Interviewer: The target is the PH domain of mouse RalGPS2: AVTIQGVLRRKTLLKEGKKPTVASWTKYWAALCGTQLFYYAAKSLKATERKHFKSTSNKNVSVVGWMVMMADDPEHPDLFLLTDSEKGNSYKFQAGSRMNAMLWFKHLSAACQ

The starting design is an antibody Fv: VH: QVQLQESGPGLVKPSETLSLTCTVSGFSGKIYDIHWVRQAPGKGLEWLGVIFSGVYPKYNTPFTSRLTISVDTSKNQFSLKLSSVTAADTAVYYCARLSQYSSTHWGQGTLVTVSS VL: EIVLTQSPDFQSVTPKEKVTITCRASQSVFNNLHWYQQKPDQSPKLLIKHTSTLASGIPSRFSGSGSGTDFTLTINSLEAEDAATYYCQQLMYIPHTFGQGTKLEIK

A model of the two together, with the target as the first chain:
Amino acid sequence: AVTIQGVLRRKTLLKEGKKPTVASWTKYWAALCGTQLFYYAAKSLKATERKHFKSTSNKNVSVVGWMVMMADDPEHPDLFLLTDSEKGNSYKFQAGSRMNAMLWFKHLSAACQ
Amino acid sequence: QVQLQESGPGLVKPSETLSLTCTVSGFSGKIYDIHWVRQAPGKGLEWLGVIFSGVYPKYNTPFTSRLTISVDTSKNQFSLKLSSVTAADTAVYYCARLSQYSSTHWGQGTLVTVSS
Amino acid sequence: EIVLTQSPDFQSVTPKEKVTITCRASQSVFNNLHWYQQKPDQSPKLLIKHTSTLASGIPSRFSGSGSGTDFTLTINSLEAEDAATYYCQQLMYIPHTFGQGTKLEIK
């Protein structure tokens, strides 16, 4: 069952220990189910609604053992960080509001456990 | 299995730079998030900073102008430098992996005394 | 910054008694509150993670409870080896603050 879902913008800070050549924000519909985080391309609200999470997900990851923290940036109160230090992957997420970021933090903290 | 060991000079003169190394062993070459914590004699634990995934350092507010945390990934060595030290910086310094989502590990600690 | 306030600062206790230590956060940390034990001249040792999850190898006489801003560490039947200083810590916000510590001594 889905614990939390919604639009997240993600920026990759590190991928397999290396800074990516291009670090830009990518918009996803993200869903957390148990310990699995799923990403779906968010092309439009209508496309996202019609897909209804079917199917064409091409990204999911286990977040067990990852670390999540609030970014504590007063200019961007909706940021949180998610890090897999074993694989060297680190991501910055933008949740659209501080309330949404705190909800994602809460559920990710439990799932990373 | 994973072991952390702090090393560095035990005595540092006032106004100089305290420099410590944390060596990580027993891991398969992945970068760990290493935190630094200190404890003045008879006092509580004070979190100093962390370096995330070897690139993204974060520092406790009082130390932002004096503290540098870095890593040499080729040697699995994490470094702490604290500039312009005073007697108030005398403490046992620990490196630690504080990820509550995986195993935690603390070094044994090293005492650094700031004295003329 | 999140301030964690422990109570009491110090407690002298008789073996086999129940001991309760509290930690209050200046704002909600949900369940991101962790407890450590530190004996003299030793590194801190994790006792409890995420409010109530016992760390590996920790005796079942230790337990934790709470949520949001109010958290409790309980030792149900104190053993002599439990004489130590106990710290709470949160990892939700930078800086990852510790409480000021609670020292337990055996009477």
């Amino acid at each position: 069952a889905v614990t939390i879902q919604g639009v997240l913008r993600r920026k990759t800070l590190l991928k397999e220990g290396k800074k990516p050549t291009v670090a830009s924000w990518t918009k996803y519909w993200a869903a957390l189910c148990g310990t699995q985080l799923f990403y779906y391309a968010a092309k439009s609200l209508k496309a996202t609604e019609r897909k209804h999470f079917k199917s064409t997900s091409n990204k999911n990851v286990s977040v067990v053992g990852w670390m999540v923290m609030m970014a504590d940036d007063p200019e961007h109160p909706d940021l949180f960080l998610l890090t897999d230090s074993e694989k060297g992957n680190s991501y910055k997420f933008q949740a659209g509001s501080r309330m949404n970021a705190m909800l994602w933090f809460k559920h990710l903290s439990a799932a990373c456990q | 299995q994973v072991q952390l060991q702090e090393s560095g000079p035990g005595l540092v003169k006032p106004s100089e730079t305290l420099s410590l190394t944390c060596t990580v062993s027993g891991f398969s070459g992945k970068i760990y998030d290493i935190h630094w914590v200190r404890q003045a004699p008879g006092k509580g634990l004070e979190w100093l900073g962390v370096i995330f995934s070897g690139v993204y350092p974060k520092y406790n507010t009082p130390f932002t102008s004096r503290l540098t945390i870095s890593v040499d990934t080729s040697k699995n060595q994490f470094s702490l430098k604290l500039s312009s030290v005073t007697a108030a910086d005398t403490a046992v310094y620990y490196c630690a992996r504080l990820s509550q989502y995986s195993s935690t590990h603390w070094g044994q600690g090293t005492l650094v005394t700031v004295s003329s | 910054e999140i301030v964690l306030t422990q109570s009491p600062d110090f407690q002298s206790v008789t073996p086999k008694e129940k001991v309760t230590i509290t930690c209050r956060a200046s704002q909600s940390v949900f369940n991101n509150l962790h407890w450590y034990q530190q004996k003299p001249d030793q590194s801190p040792k994790l006792l409890i993670k995420h409010t109530s999850t016992l760390a590996s190898g920790i005796p079942s006489r230790f337990s934790g409870s709470g949520s949001g801003t109010d958290f409790t560490l309980t030792i149900n039947s104190l053993e002599a080896e439990d004489a130590a200083t106990y710290y709470c810590q949160q990892l939700m916000y930078i800086p990852h603050t510790f409480g000021q510590g609670t020292k337990l001594e055996i009477k």

How does it sit?

Designer: Every structure and outcome here is computed, not measured. Numbering is sequential along each chain; binder residues are marked VH or VL, and unmarked residues are the target's. VH F52 meets M69, while VH Y101 lies across W66, M67 and C112 and hydrogen-bonds to S109. VL M92 pairs backbones with M70, and VL F30 rests against helix residues M102, F105 and K106.

Interviewer: What happens with VL L to F at position 91 and Y to D at position 93?

Designer: Predicted binding is far weaker. VL L91 only grazes the target, but VL Y93 contacts M70, D72 and R98. Aspartate might repel D72, though the mutant cannot be placed reliably.

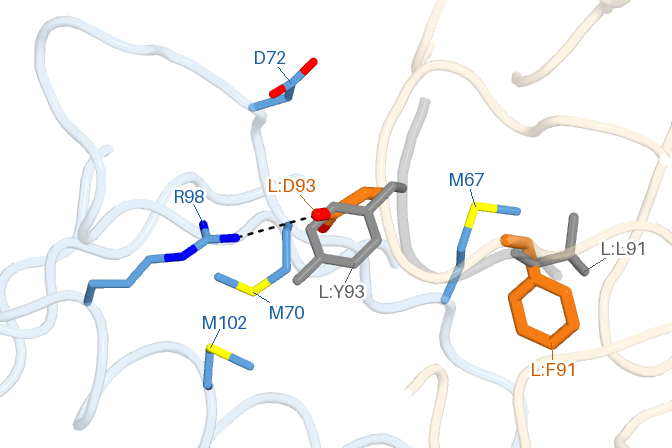
VL Y to D at position 93 and L to F at position 91 near M70, D72 and R98, with old side chains gray, new orange and target residues blue. In every panel, a dashed line is a polar contact in that particular model; the text goes by what most predictions agree on, which may be fewer bonds.

Interviewer: And VH G to D at position 29, I to T at position 31 and Y to N at position 101?

Designer: This mutant is predicted to bind far better and becomes the running best. VH D29 reaches S85 and E86, and both VH K30 and VH T31 form backbone hydrogen bonds with S85. VH N101 trades tyrosine's broad coverage for a bond to the W66 backbone. Polar groups seem to suit these loops, though no substitution is isolated.

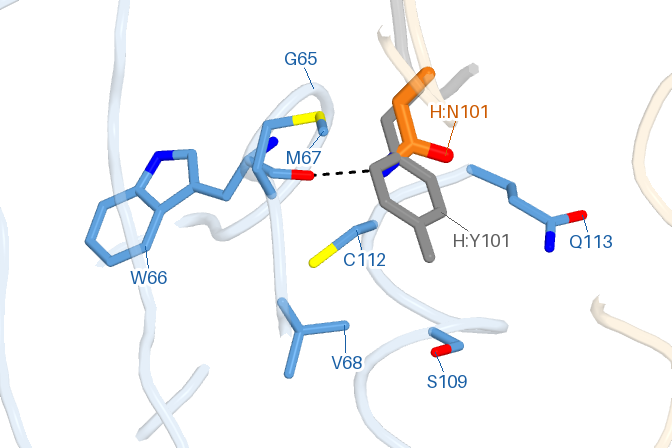
VH Y to N at position 101, with G65, W66 and C112.

Interviewer: What about VH F to L at position 52 and Q to K at position 100, with VL M to A at position 92?

Designer: The modelled interaction gets much weaker. VH L52 loses L81, and VL A92 loses M70 and M102. A new salt bridge from VH K100 to E86 apparently cannot replace that hydrophobic contact.

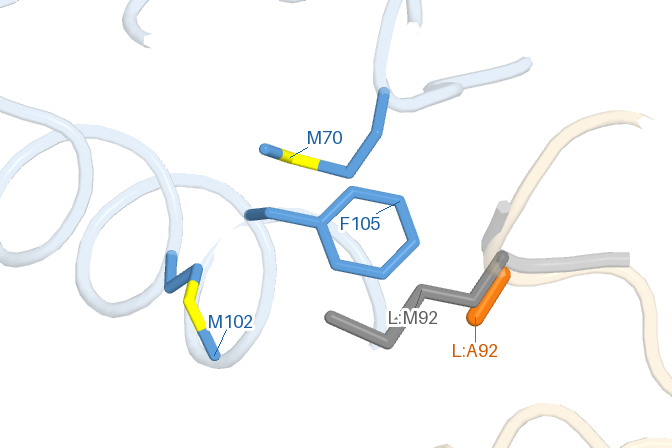
VL M to A at position 92, with M70, M102 and F105.

Interviewer: VH F to I at position 52 and S to N at position 53, plus VL N to L at position 32?

Designer: It is a far poorer predicted binder. In the running best, VH F52 touches M69 and L81, VH S53 bonds to T83 and S90, and VL N32 meets F105. Without a dependable mutant structure, the cause stays open.

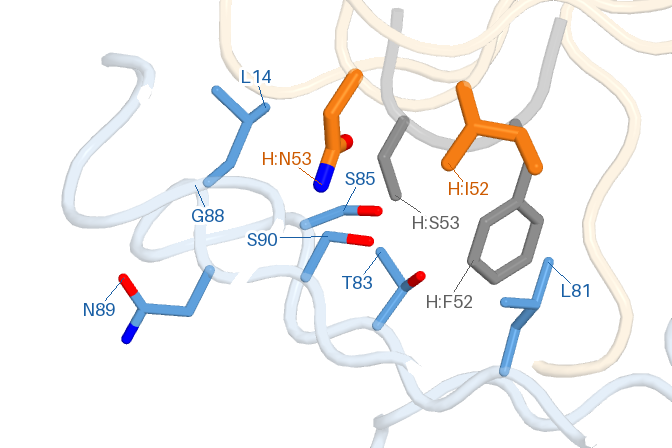
VH S to N at position 53 and F to I at position 52, with L81, T83 and S90.

Interviewer: VH T to N at position 31, with VL F to Q at position 30 and Y to D at position 93?

Designer: It is expected to be a much weaker binder. Its placement is uncertain, but removing the aromatic rings that lie against K106 and M70 may matter, as may disturbing VH T31 beside S85.

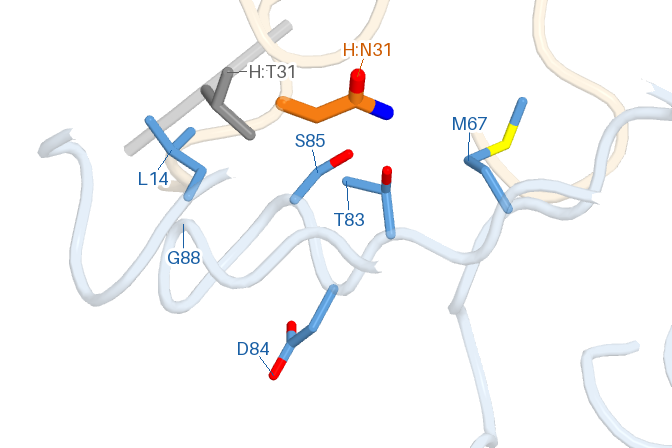
VH T to N at position 31, overlaid on the earlier pose near S85 and G88.

Interviewer: How about VH L to F at position 98 and VL N to R at position 32?

Designer: Predicted binding is about unchanged, so neither is kept. VH F98 finds no lasting contact, and VL position 32 swaps F105 for Q113. VH N101 loses its W66 bond, perhaps offset by gains such as VH F52 reaching M67.

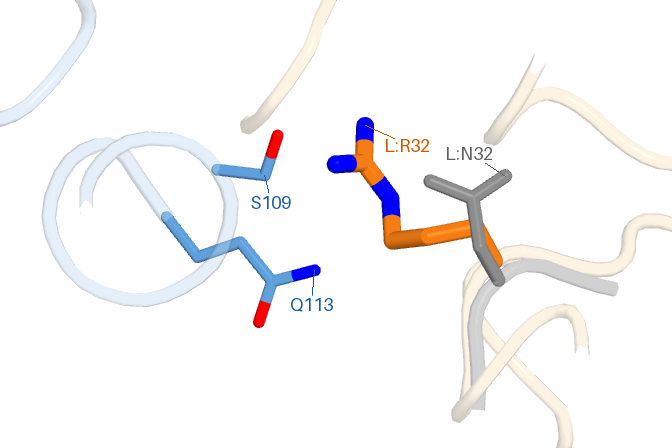
VL N to R at position 32 near S109 and Q113, with the old binder overlaid on the new pose.

Interviewer: In VH, F to R at position 52, S to F at position 99 and N to Y at position 101?

Designer: This is predicted to bind far worse. No trustworthy arrangement emerges, but arginine would put charge beside hydrophobic M69 and L81, phenylalanine could crowd M67, and tyrosine might forfeit the W66 bond.

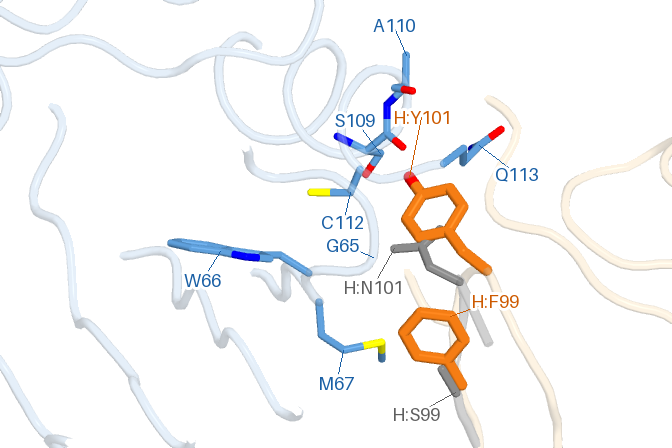
VH N to Y at position 101 and S to F at position 99, overlaid on the earlier pose near W66 and M67.

Interviewer: VH Y to E at position 56 and N to L at position 101, with VL F to Y at position 30?

Designer: Predicted binding is much weaker, and the new contacts are unclear. Leucine's side chain cannot hydrogen-bond to W66, and glutamate probably suits L81 less than the VH Y56 ring does. The effect of VL Y30 near K106 is unknown.

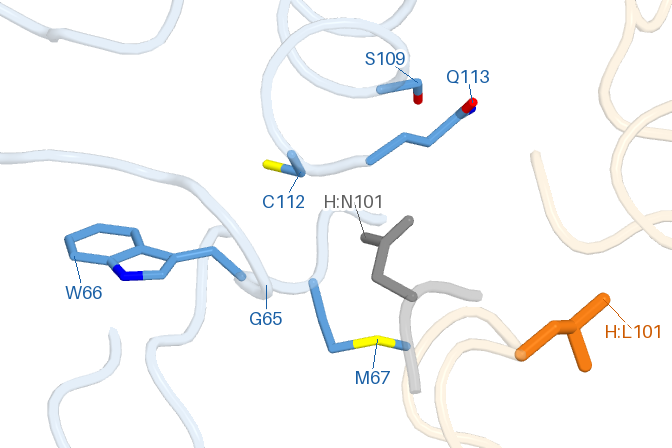
VH N to L at position 101, overlaid on the earlier pose near G65 and W66.

Interviewer: What do VH T to Y at position 31 and R to N at position 97 do?

Designer: The modelled interaction gets weaker. VH Y31 gains E16 and G17, but VH D29 and VH K30 lose their hold on S85, which VH R97 had also brushed. The bulky ring may displace its neighbours.

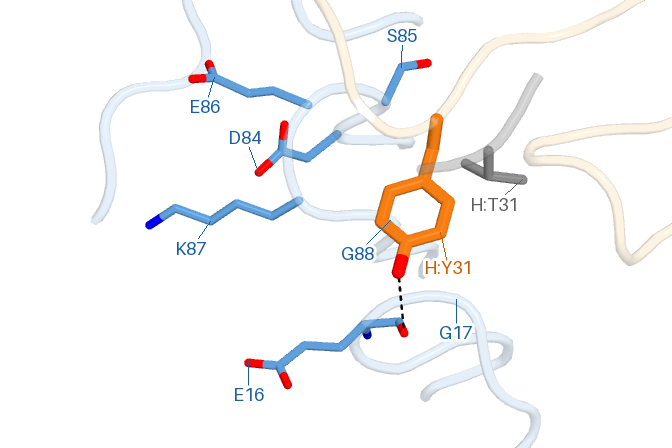
VH T to Y at position 31, with E16, G17 and S85.

Interviewer: VH T to Q at position 31 and F to Q at position 52, plus VL I to Y at position 94?

Designer: That is a much poorer predicted binder. The original residues contact S85, M69 and D72 respectively. Polar glutamine may suit the M69 patch badly, but the structure is too uncertain to tell.

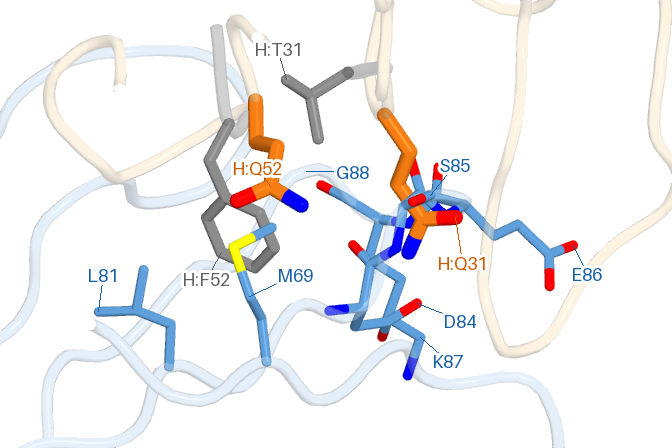
VH T to Q at position 31 and F to Q at position 52, overlaid on the earlier pose near M69, L81 and S85.

Interviewer: VH S to N at position 53 with VL P to R at position 95?

Designer: It is expected to be a stronger binder, and both substitutions join the running best. VH N53 keeps the bonds to T83 and S90 while reaching L14. VL R95 forms a salt bridge with D72, where proline has no stable contact. VH K58 also bonds to the D72 backbone, and VL Q27 to R98. Either substitution could be responsible.

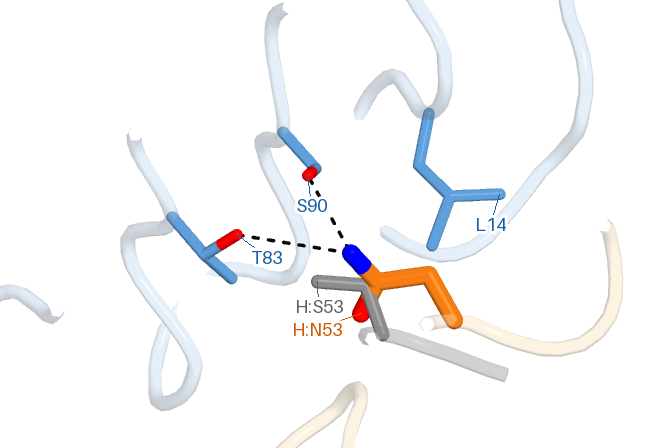
VH S to N at position 53, with L14, T83 and S90.

Interviewer: And VH K to L at position 30 with VL T to A at position 51?

Designer: Predicted binding stays about level, so the running best stands. VH L30 adds E16 and retains the backbone bonds to S85 and E86, which evidently need no lysine. VL position 51 remains off the interface.

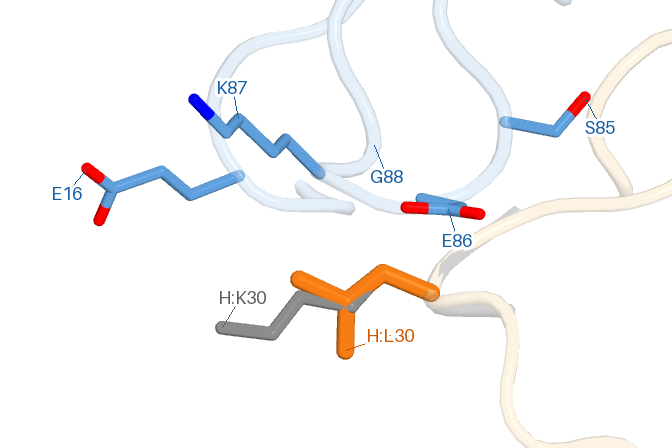
VH K to L at position 30, with E16, S85 and E86.

Interviewer: What if VH K to L at position 30 comes with VH Y to Q at position 32?

Designer: It is predicted to bind about equally well and is not adopted. The same backbone bonds persist, and neither residue at VH position 32 steadily engages the target.

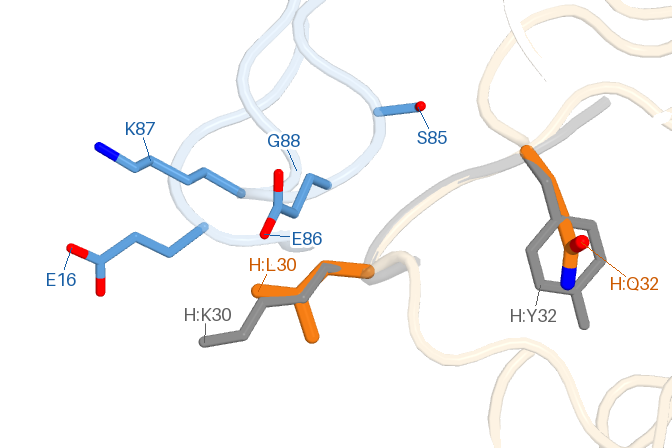
VH K to L at position 30 and Y to Q at position 32, with S85 and E86.

Interviewer: VH T to I at position 31 and F to I at position 52, plus VL A to E at position 55?

Designer: The modelled interaction is much the same, and nothing carries forward. VH I31 keeps the S85 backbone bond, suggesting threonine's hydroxyl is dispensable. VH I52 only skims M69 and L81, but VL I94 reaches L81, perhaps compensating. VL E55 makes no consistent contact.

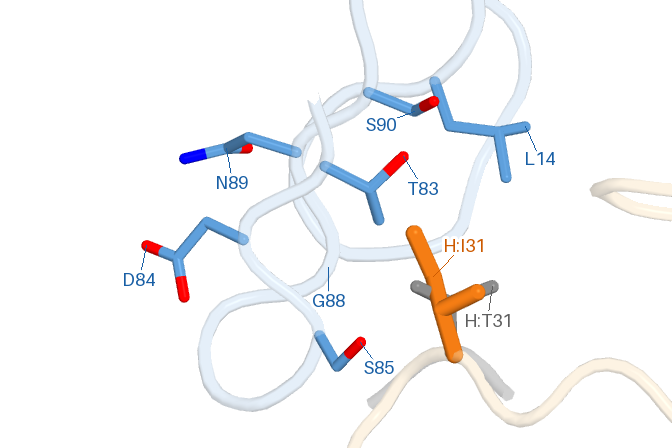
VH T to I at position 31, with L14, T83 and S85.

Interviewer: VH T to V at position 31 and Q to K at position 100, with VL M to A at position 92?

Designer: Predicted binding is far weaker. These positions keep their hydrogen bonds, but VL A92 no longer nestles against M70 and M102, and VL N32 loses its S109 bond. The missing methionine is a plausible cause, although VH K100 accompanies it both times.

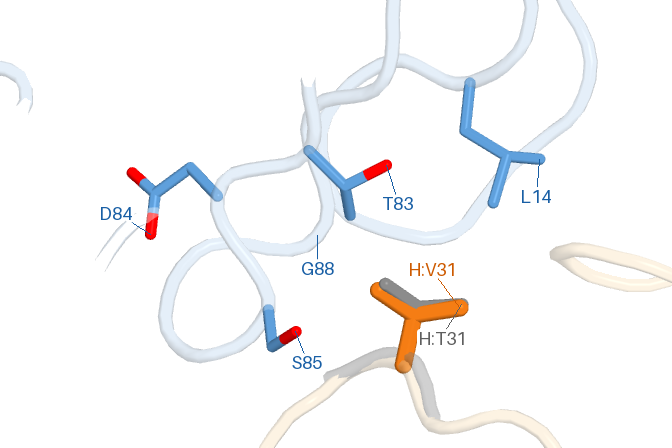
VH T to V at position 31, with L14, S85 and G88.

Interviewer: In VL, F to P at position 30, N to G at position 32 and R to Y at position 95?

Designer: It is a comparable predicted binder, leaving the running best in place. VL P30 touches the same helix residues, while VL G32 loses F105 and S109. VL Y95 still meets D72, and VH K58 takes over the salt bridge, possibly cushioning the change.

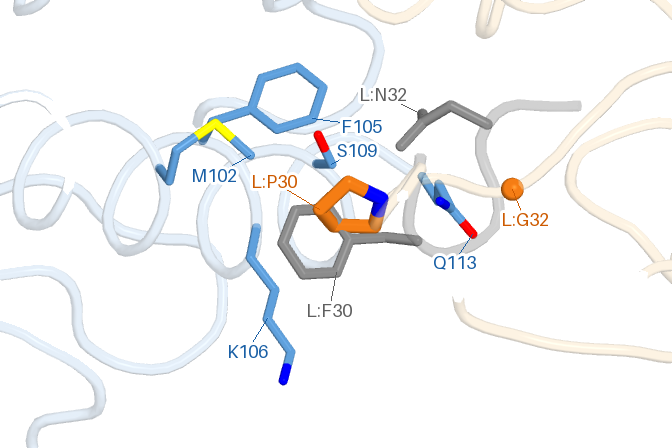
VL F to P at position 30 and N to G at position 32, with F105, K106 and S109.

Interviewer: Which design is best overall?

Designer: The one carrying VH D29, VH T31, VH N53, VH N101 and VL R95. Its interface is confidently modelled, and it is predicted to bind far better than the start: VH: QVQLQESGPGLVKPSETLSLTCTVSGFSDKTYDIHWVRQAPGKGLEWLGVIFNGVYPKYNTPFTSRLTISVDTSKNQFSLKLSSVTAADTAVYYCARLSQNSSTHWGQGTLVTVSS VL: EIVLTQSPDFQSVTPKEKVTITCRASQSVFNNLHWYQQKPDQSPKLLIKHTSTLASGIPSRFSGSGSGTDFTLTINSLEAEDAATYYCQQLMYIRHTFGQGTKLEIK

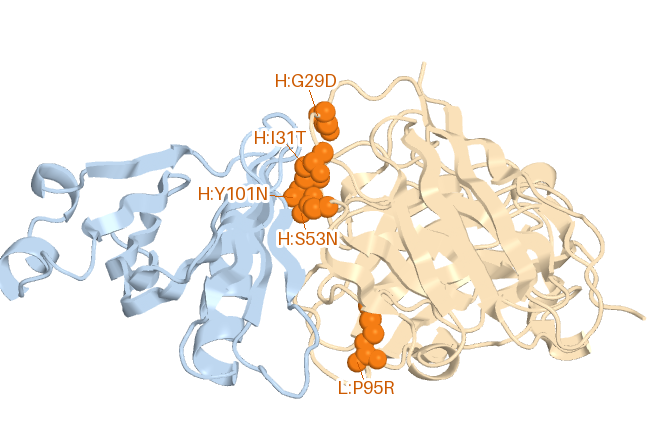
The whole final complex, with the target pale blue, the binder pale orange and side chains differing from the start as orange spheres.

Interviewer: What does this target want from a binder?

Designer: The predictions favor a hydrophobic centre ringed by polar contacts. That means methionine at VL position 92 against M70, M102 and F105, tyrosine at VL position 93, and a nonpolar residue, phenylalanine or possibly isoleucine, at VH position 52 over M69 and L81.

Around these, they favor asparagine at VH positions 53 and 101 for hydrogen bonds, and a positive charge near D72. VH positions 30 and 31 hold the S85 loop through their backbones, alongside VH D29, and tolerate some side-chain variety.

They discourage alanine at VL position 92 combined with lysine at VH position 100, aspartate at VL position 93, polar or charged residues at VH position 52, and a large ring at VH position 31. Because the substitutions come in groups, each preference remains an inference.